The target, a eukaryotic 14-3-3 domain-containing protein: MSVNASSETYLERVGIVDKSREAYQAAFDISTENMQPTHPIRLGLALNFSVFYYEILGSREQACELAKKAFDDAIAELDQLTEDSYKDSTLIMQLLRDNLTLWTSDNTEETEEGREN

The starting design, a 78-residue minibinder: MMTREERLEVIKEQILLIVRNGDPSDNLSTKTMIAAFLLAAALEFSKEELKELFEDLIPEMDPEDAEYILKFYKEIVE

Folding the sequences together gives this model.
């Protein structure tokens, strides 16, 4: 069943977007105040909040800023990784970096027109 | 680079991680974090995909966490 994009559906979506941004901001603030930069939950919030900025809000700049700060903060404290969380944390860090690479090189060699350059 | 299926799986695993690692004395922080992931999923995925996500999550949780997830689901779907 396909999704209909009526004007009423669009307005309901905009309301959910605002609620989502507020929820992400609150959750992200809690994680940065209470968790180490390498904590997999803090990293996961950063990843998903950055994707929300990029995919939903259309704000590449904020998405990159959020992802880069989370990645850099985690890199600075890698010695805090534990055996229990190391796999989860490093996977999310890889995803953050992959997104940053993609989002910051949108006008480079990865373009559809110039892959052979 | 993640497929939609991979993105949905990441959301599911993050919610489970929050539930497993939540501080019982700080239930508000746990609920706030779960709500963020669920609201994000509601924007990206169809109601049918959300239903599947909730069906996958419920068996993996304690009844108390499942109750919160179900209340949240009703707010999104209703």
């Amino acid at each position: 069943m396909s999704v209909n994009a009526s004007s009423e559906t669009y307005l309901e979506r905009v309301g959910i977007v605002d609620k989502s941004r507020e929820a992400y901001q609150a959750a992200f603030d809690i994680s940065t105040e209470n968790m180490q930069p390498t904590h997999p939950i803090r990293l996961g919030l950063a990843l998903n909040f950055s994707v929300f900025y990029y995919e939903i809000l259309g704000s590449r700049e904020q998405a990159c800023e959020l992802a880069k700060k989370a990645f850099d903060d985690a890199i600075a404290e890698l010695d805090q990784l534990t055996e229990d969380s190391y796999k989860d944390s490093t996977l999310i860090m890889q995803l953050l970096r992959d997104n940053l690479t993609l989002w910051t090189s949108d006008n480079t060699e990865e373009t559809e027109e110039g892959r052979e350059n | 680079m993640m497929t939609r299926e991979e993105r949905l799986e990441v959301i599911k695993e993050q919610i489970l991680l929050i539930v497993r690692n939540g501080d019982p004395s700080d239930n508000l922080s746990t609920k706030t974090m779960i709500a963020a992931f669920l609201l994000a999923a509601a924007l990206e995925f169809s109601k049918e995909e959300l239903k599947e996500l909730f069906e996958d999550l419920i068996p993996e949780m304690d009844p108390e966490d499942a109750e919160y997830i179900l209340k949240f689901y009703k707010e999104i779907v209703e």

The site is helical and largely nonpolar. The binder's second helix lies along the target from Ile16 to Ile30 and also reaches target Leu45 and Asn48. Its first helix covers target Pro40, Ile41 and Gly44, while binder Met2, in a loop, rests on target Leu95. All structures and binding outcomes here come from computational prediction, not measurement. Each step alters the best design so far, the incumbent, and its replacements are carried forward only if the result is better.

The first step, Asp65Ser, has a negative predicted effect. Asp65, in the binder's fourth helix, has no steady contact with the target, yet the serine variant cannot be placed with confidence. The contacts do not explain the loss.

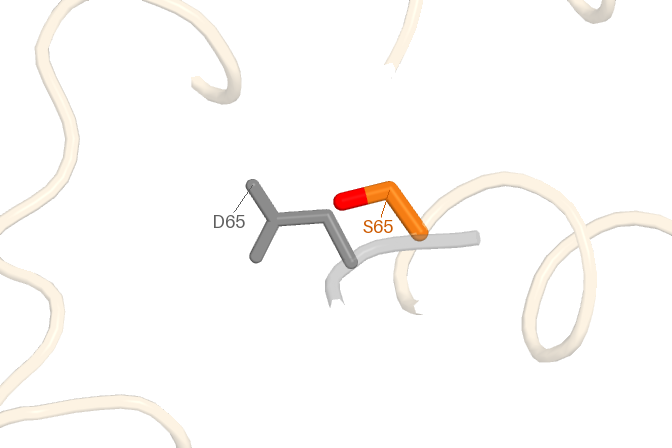
Asp65Ser, with the old side chain gray and the new one orange; target residues, blue in close-ups, are too distant to appear here. Throughout, dashed lines are the polar contacts of just the one model drawn; the description keeps to bonds found in a majority of the models.

Thr32Leu is expected to reduce affinity. The threonine, in the second helix, fits against target Ala26, Ala27 and Ile30, and with leucine no reliable complex emerges. The patch is nonpolar, but it may lack room for a longer side chain.

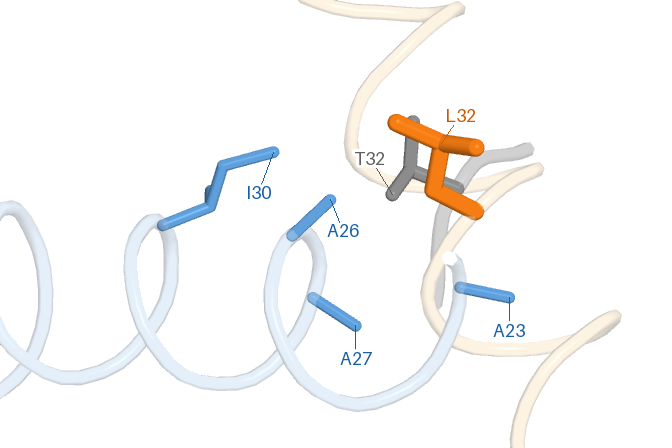
Thr32Leu beside target Ala23, Ala26, Ala27 and Ile30.

Arg7Trp with Leu43Met is predicted to be damaging. In the incumbent, Arg7 of the first helix grazes target Glu55, and Leu43 of the second lies against target Ile16 and Val17. The variant's placement is uncertain, and either the bulky indole or the more flexible methionine could be responsible.

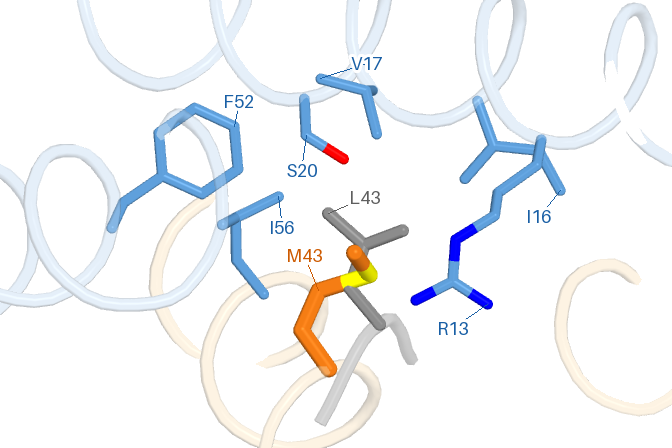
Leu43Met among target Ile16, Val17, Phe52 and Ile56.

Ala40Gly is expected to enhance affinity and gives a new incumbent. The alanine, in the second helix, presses on target Tyr24, whereas glycine only brushes that residue and Ser20. Elsewhere, binder Gln14 gains a hydrogen bond to the backbone of target Pro40. Glycine usually costs helix stability, but removing the methyl group may let the binder settle more comfortably.

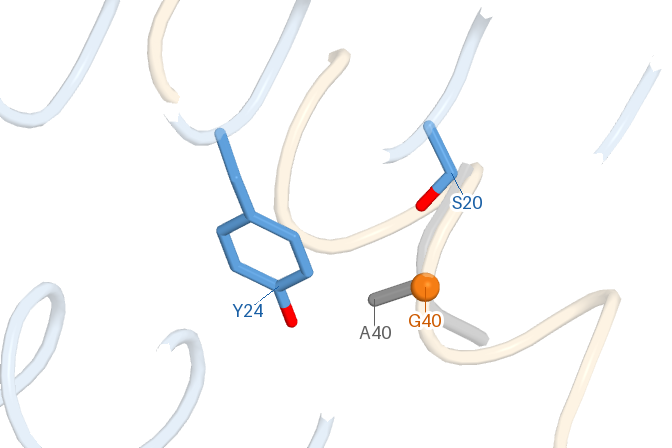
Ala40Gly opposite target Ser20 and Tyr24.

For Arg7Asn with Asn21Glu, the predicted effect is positive, and both first-helix replacements are kept. Arg7 by now forms a salt bridge with target Glu55, which asparagine gives up. Position 21 trades a light touch on target Ile41 for one on His39, a plausible partner for a carboxylate. Meanwhile, binder Glu44 comes near the like-charged target Glu55, and binder Met33 leaves target Ile30. These contacts do not readily explain the gain, and neither replacement can be credited alone.

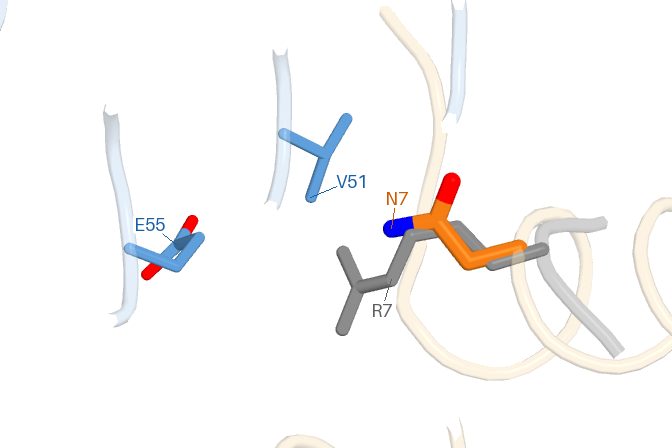
Arg7Asn near target Val51 and Glu55.

Met2Gln with Ala36Glu is predicted to be severely damaging. Binder Met2 covers target Leu95, and Ala36, in the second helix, nestles against target Ala23 and Tyr24. With both made polar, no dependable binding mode remains. Forcing a charge into an alanine's space is a likely cost, though the glutamine may contribute.

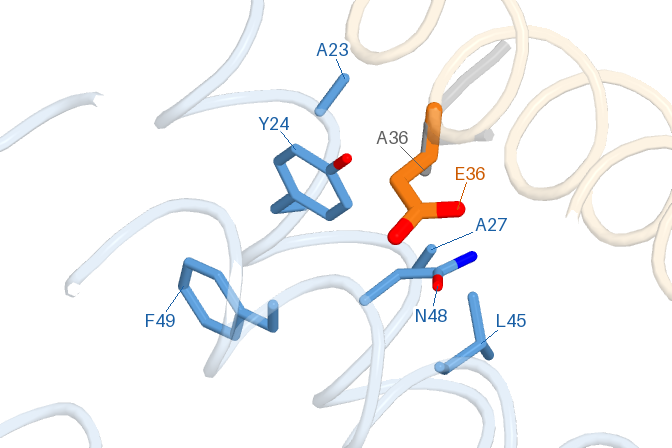
Ala36Glu amid target Ala23, Tyr24, Ala27, Leu45 and Asn48.

Met2Lys alone is expected to reduce affinity sharply. Lysine still lies against target Leu95, and binder Met33 even regains target Ile30, so lost contacts are not the explanation. A charged side chain may simply suit this nonpolar spot less well than methionine does.

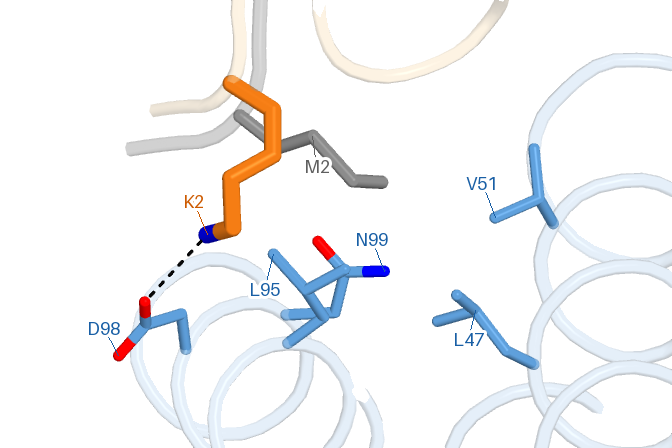
Met2Lys with target Leu47, Val51, Leu95 and Asp98.

The predicted effect of Phe37Ile is negative. From the second helix, the phenyl ring spans target Gly44, Leu45 and Asn48, while isoleucine reaches only Leu45. A glycine leaves a shallow hollow on a helix, which a broad ring probably covers better than a short, branched chain.

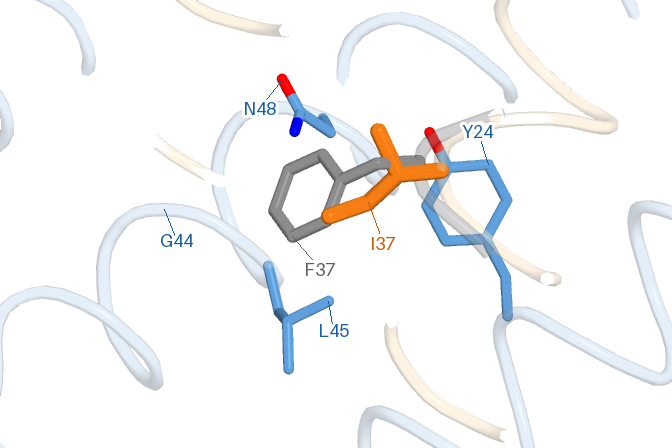
Phe37Ile facing target Tyr24, Gly44, Leu45 and Asn48.

Val10Phe is predicted to be advantageous and joins the incumbent. Valine, in the first helix, scarcely reaches target Leu47, Asn48 and Leu95. Phenylalanine sits firmly against target Gly44, Leu47, Asn48 and Ile92, apparently filling vacant space beside the patch that binder Phe37 covers.

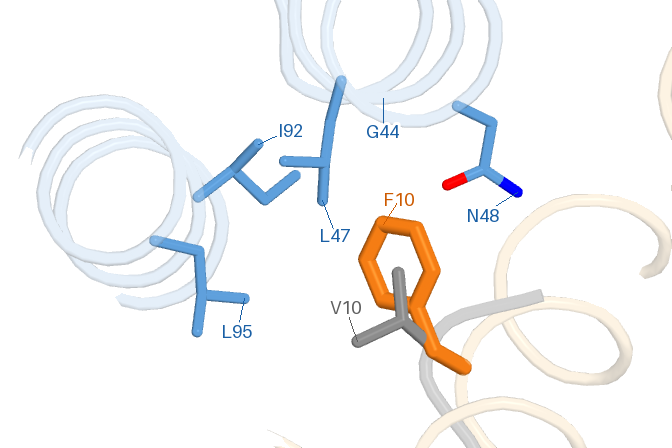
Val10Phe facing target Gly44, Leu47, Asn48, Ile92 and Leu95.

Leu43Tyr with Glu44Tyr has a strongly negative predicted effect. Binder Leu43 now occupies a hydrophobic cluster of target Ile16, Val17, Phe52 and Ile56, while its neighbor Glu44 lies near target Glu55. Removing that like charge might seem helpful, but the variant finds no convincing fit. Two adjacent phenol rings may be too bulky.

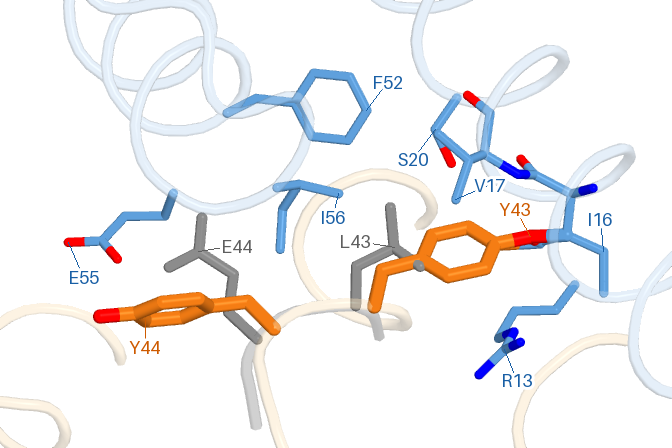
Leu43Tyr and Glu44Tyr with target Ile16, Val17, Phe52, Glu55 and Ile56.

Ile76Leu is expected to enhance affinity and is retained. Neither side chain at this fourth-helix position has a lasting contact with the target, so the interface offers no explanation. Leucine's greater helix propensity could help the binder's own fold.

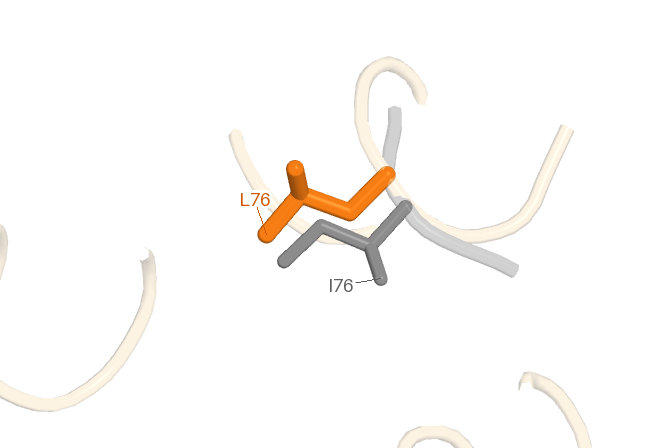
Ile76Leu, with no target residue near enough to be drawn.

Ile18Leu together with Gly40Gln is predicted to be highly damaging. Ile18, in the first helix, rests on target Ile41, and binder Gly40 skims target Ser20 and Tyr24. The altered binder has no well-defined position on the target. Since even alanine fares worse than glycine at 40, crowding by glutamine is a reasonable inference, although this step does not isolate it.

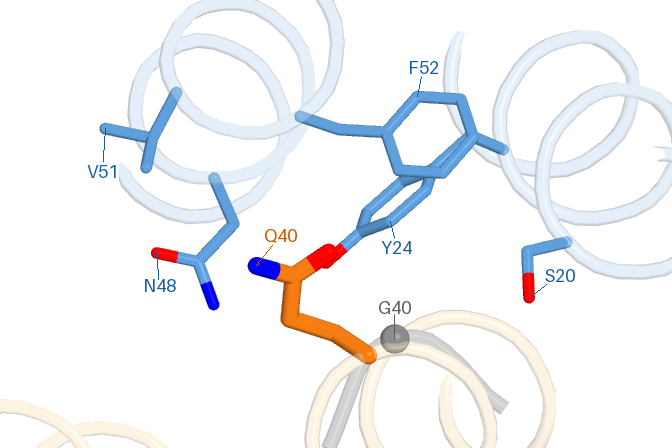
Gly40Gln among target Ser20, Tyr24, Asn48, Val51 and Phe52.

Leu43Phe is expected to reduce affinity greatly. The ring keeps leucine's partners, target Ile16, Val17, Phe52 and Ile56, and adds Ser20. Touching more of the target need not mean fitting it better: this cluster seems to accommodate an aromatic ring poorly.

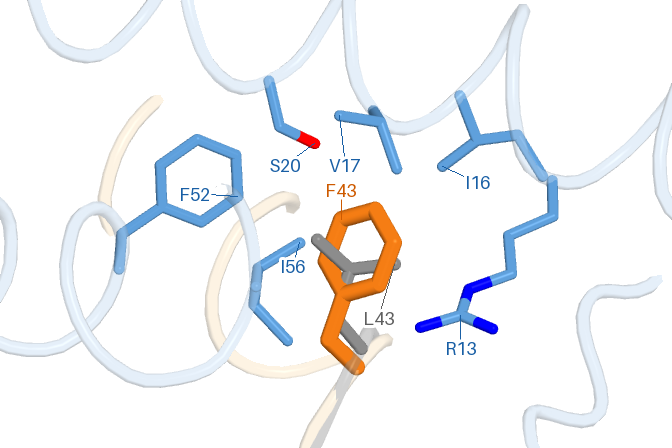
Leu43Phe against target Ile16, Val17, Ser20, Phe52 and Ile56.

For Leu17Gln with Leu43Glu, the predicted effect is strongly negative. Binder Leu17, in the first helix, covers target Pro40 and Ile41, and binder Leu43 sits in the hydrophobic cluster. The polar pair yields no trustworthy complex, plausibly because amide and carboxylate groups are costly to strip of water against nonpolar surfaces.

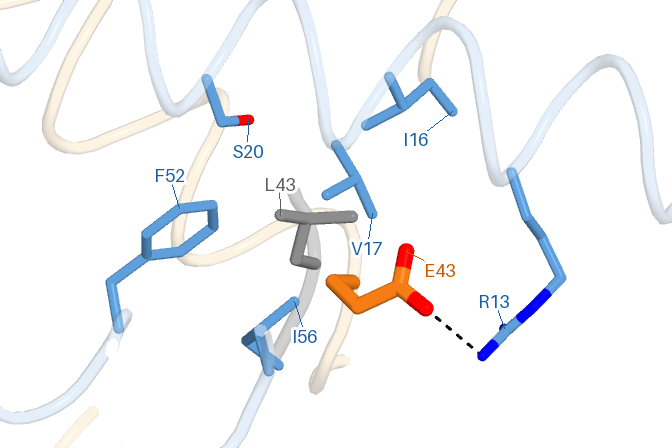
Leu43Glu near target Arg13, Ile16, Val17, Phe52 and Ile56.

Phe10Gln with Leu17Ala is predicted to be very damaging. Glutamine exchanges the ring's packing against target Gly44, Leu47 and Ile92 for a hydrogen bond to Asn48. Alanine keeps target Ile41 but loses Pro40. Binder Met33 picks up target Ile30 and Ser31, yet the new contacts apparently cannot repay the loss of nonpolar packing along the first helix.

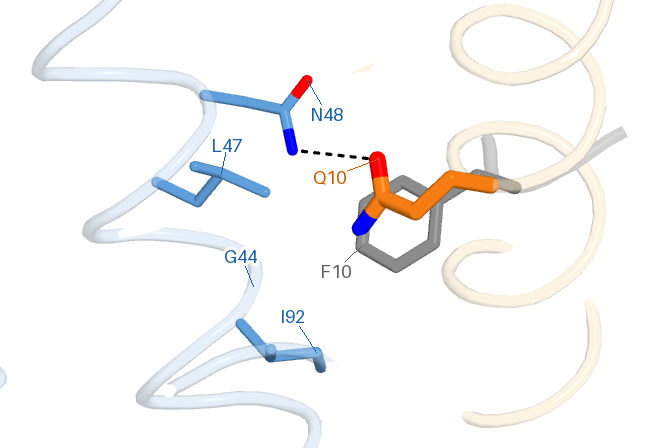
Phe10Gln beside target Gly44, Leu47, Asn48 and Ile92.

Leu39Tyr with Leu43Val has a positive predicted effect, and both second-helix replacements are adopted. Tyrosine lies along target Lys19 and Ser20, as leucine does, and valine preserves the contacts with target Ile16, Val17, Phe52 and Ile56. A phenol may suit the partly polar edge, and a compact valine the cluster, but their contributions cannot be separated.

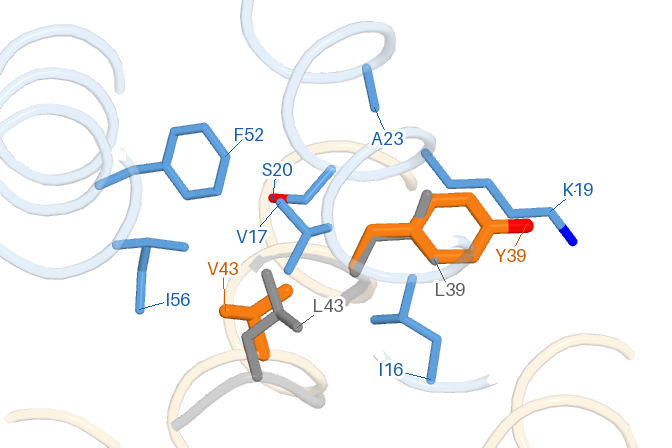
Leu39Tyr and Leu43Val with target Ile16, Val17, Lys19, Ser20, Phe52 and Ile56.

This incumbent is the best design overall: MMTREENLEFIKEQILLIVREGDPSDNLSTKTMIAAFLYGAAVEFSKEELKELFEDLIPEMDPEDAEYILKFYKELVE

It carries Arg7Asn, Val10Phe, Asn21Glu, Leu39Tyr, Ala40Gly, Leu43Val and Ile76Leu, and is predicted to bind far better than the starting design. In its confidently modeled interface, binder Glu21 forms a hydrogen bond with target His39, and binder Glu75 a salt bridge with target Lys19. Binder Glu44 remains close to target Glu55.

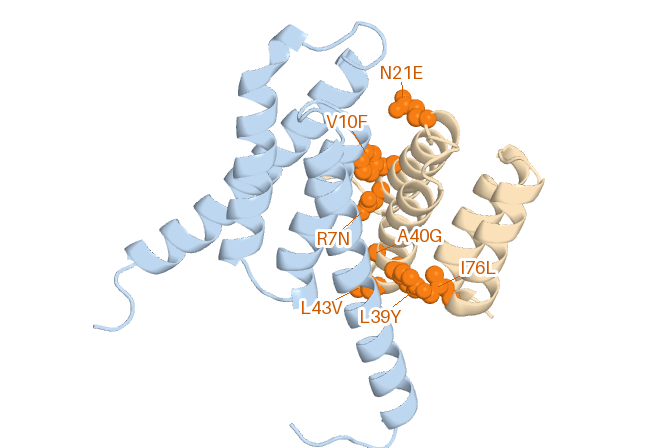
The final complex, with the target pale blue, the binder pale orange and the side chains that differ from the start as orange spheres.

The predictions favor a mostly nonpolar face on two binder helices, with side chains sized to each part of the site. Phenylalanines at binder positions 10 and 37 suit the surface around target Gly44. Binder Met2 covers target Leu95, binder Leu17 and Ile18 cover the Pro40 and Ile41 patch, and binder Met33 reaches target Met35 and Leu45. Along the binder's second helix, the favored pattern is mostly compact: threonine at 32, alanine at 36, glycine at 40 and a branched aliphatic residue at 43, with room for tyrosine at 39. The evidence for positions 17, 18, 36 and 39, and for valine at 43, comes only from paired replacements, and position 33 is untested.

The predictions disfavor lysine at binder position 2, leucine at 32, isoleucine at 37 and an aromatic ring at 43. Less directly, they argue against bulk at 40 and against polar or charged side chains at 10, 17, 36 and 43, where close nonpolar packing appears to carry the interface.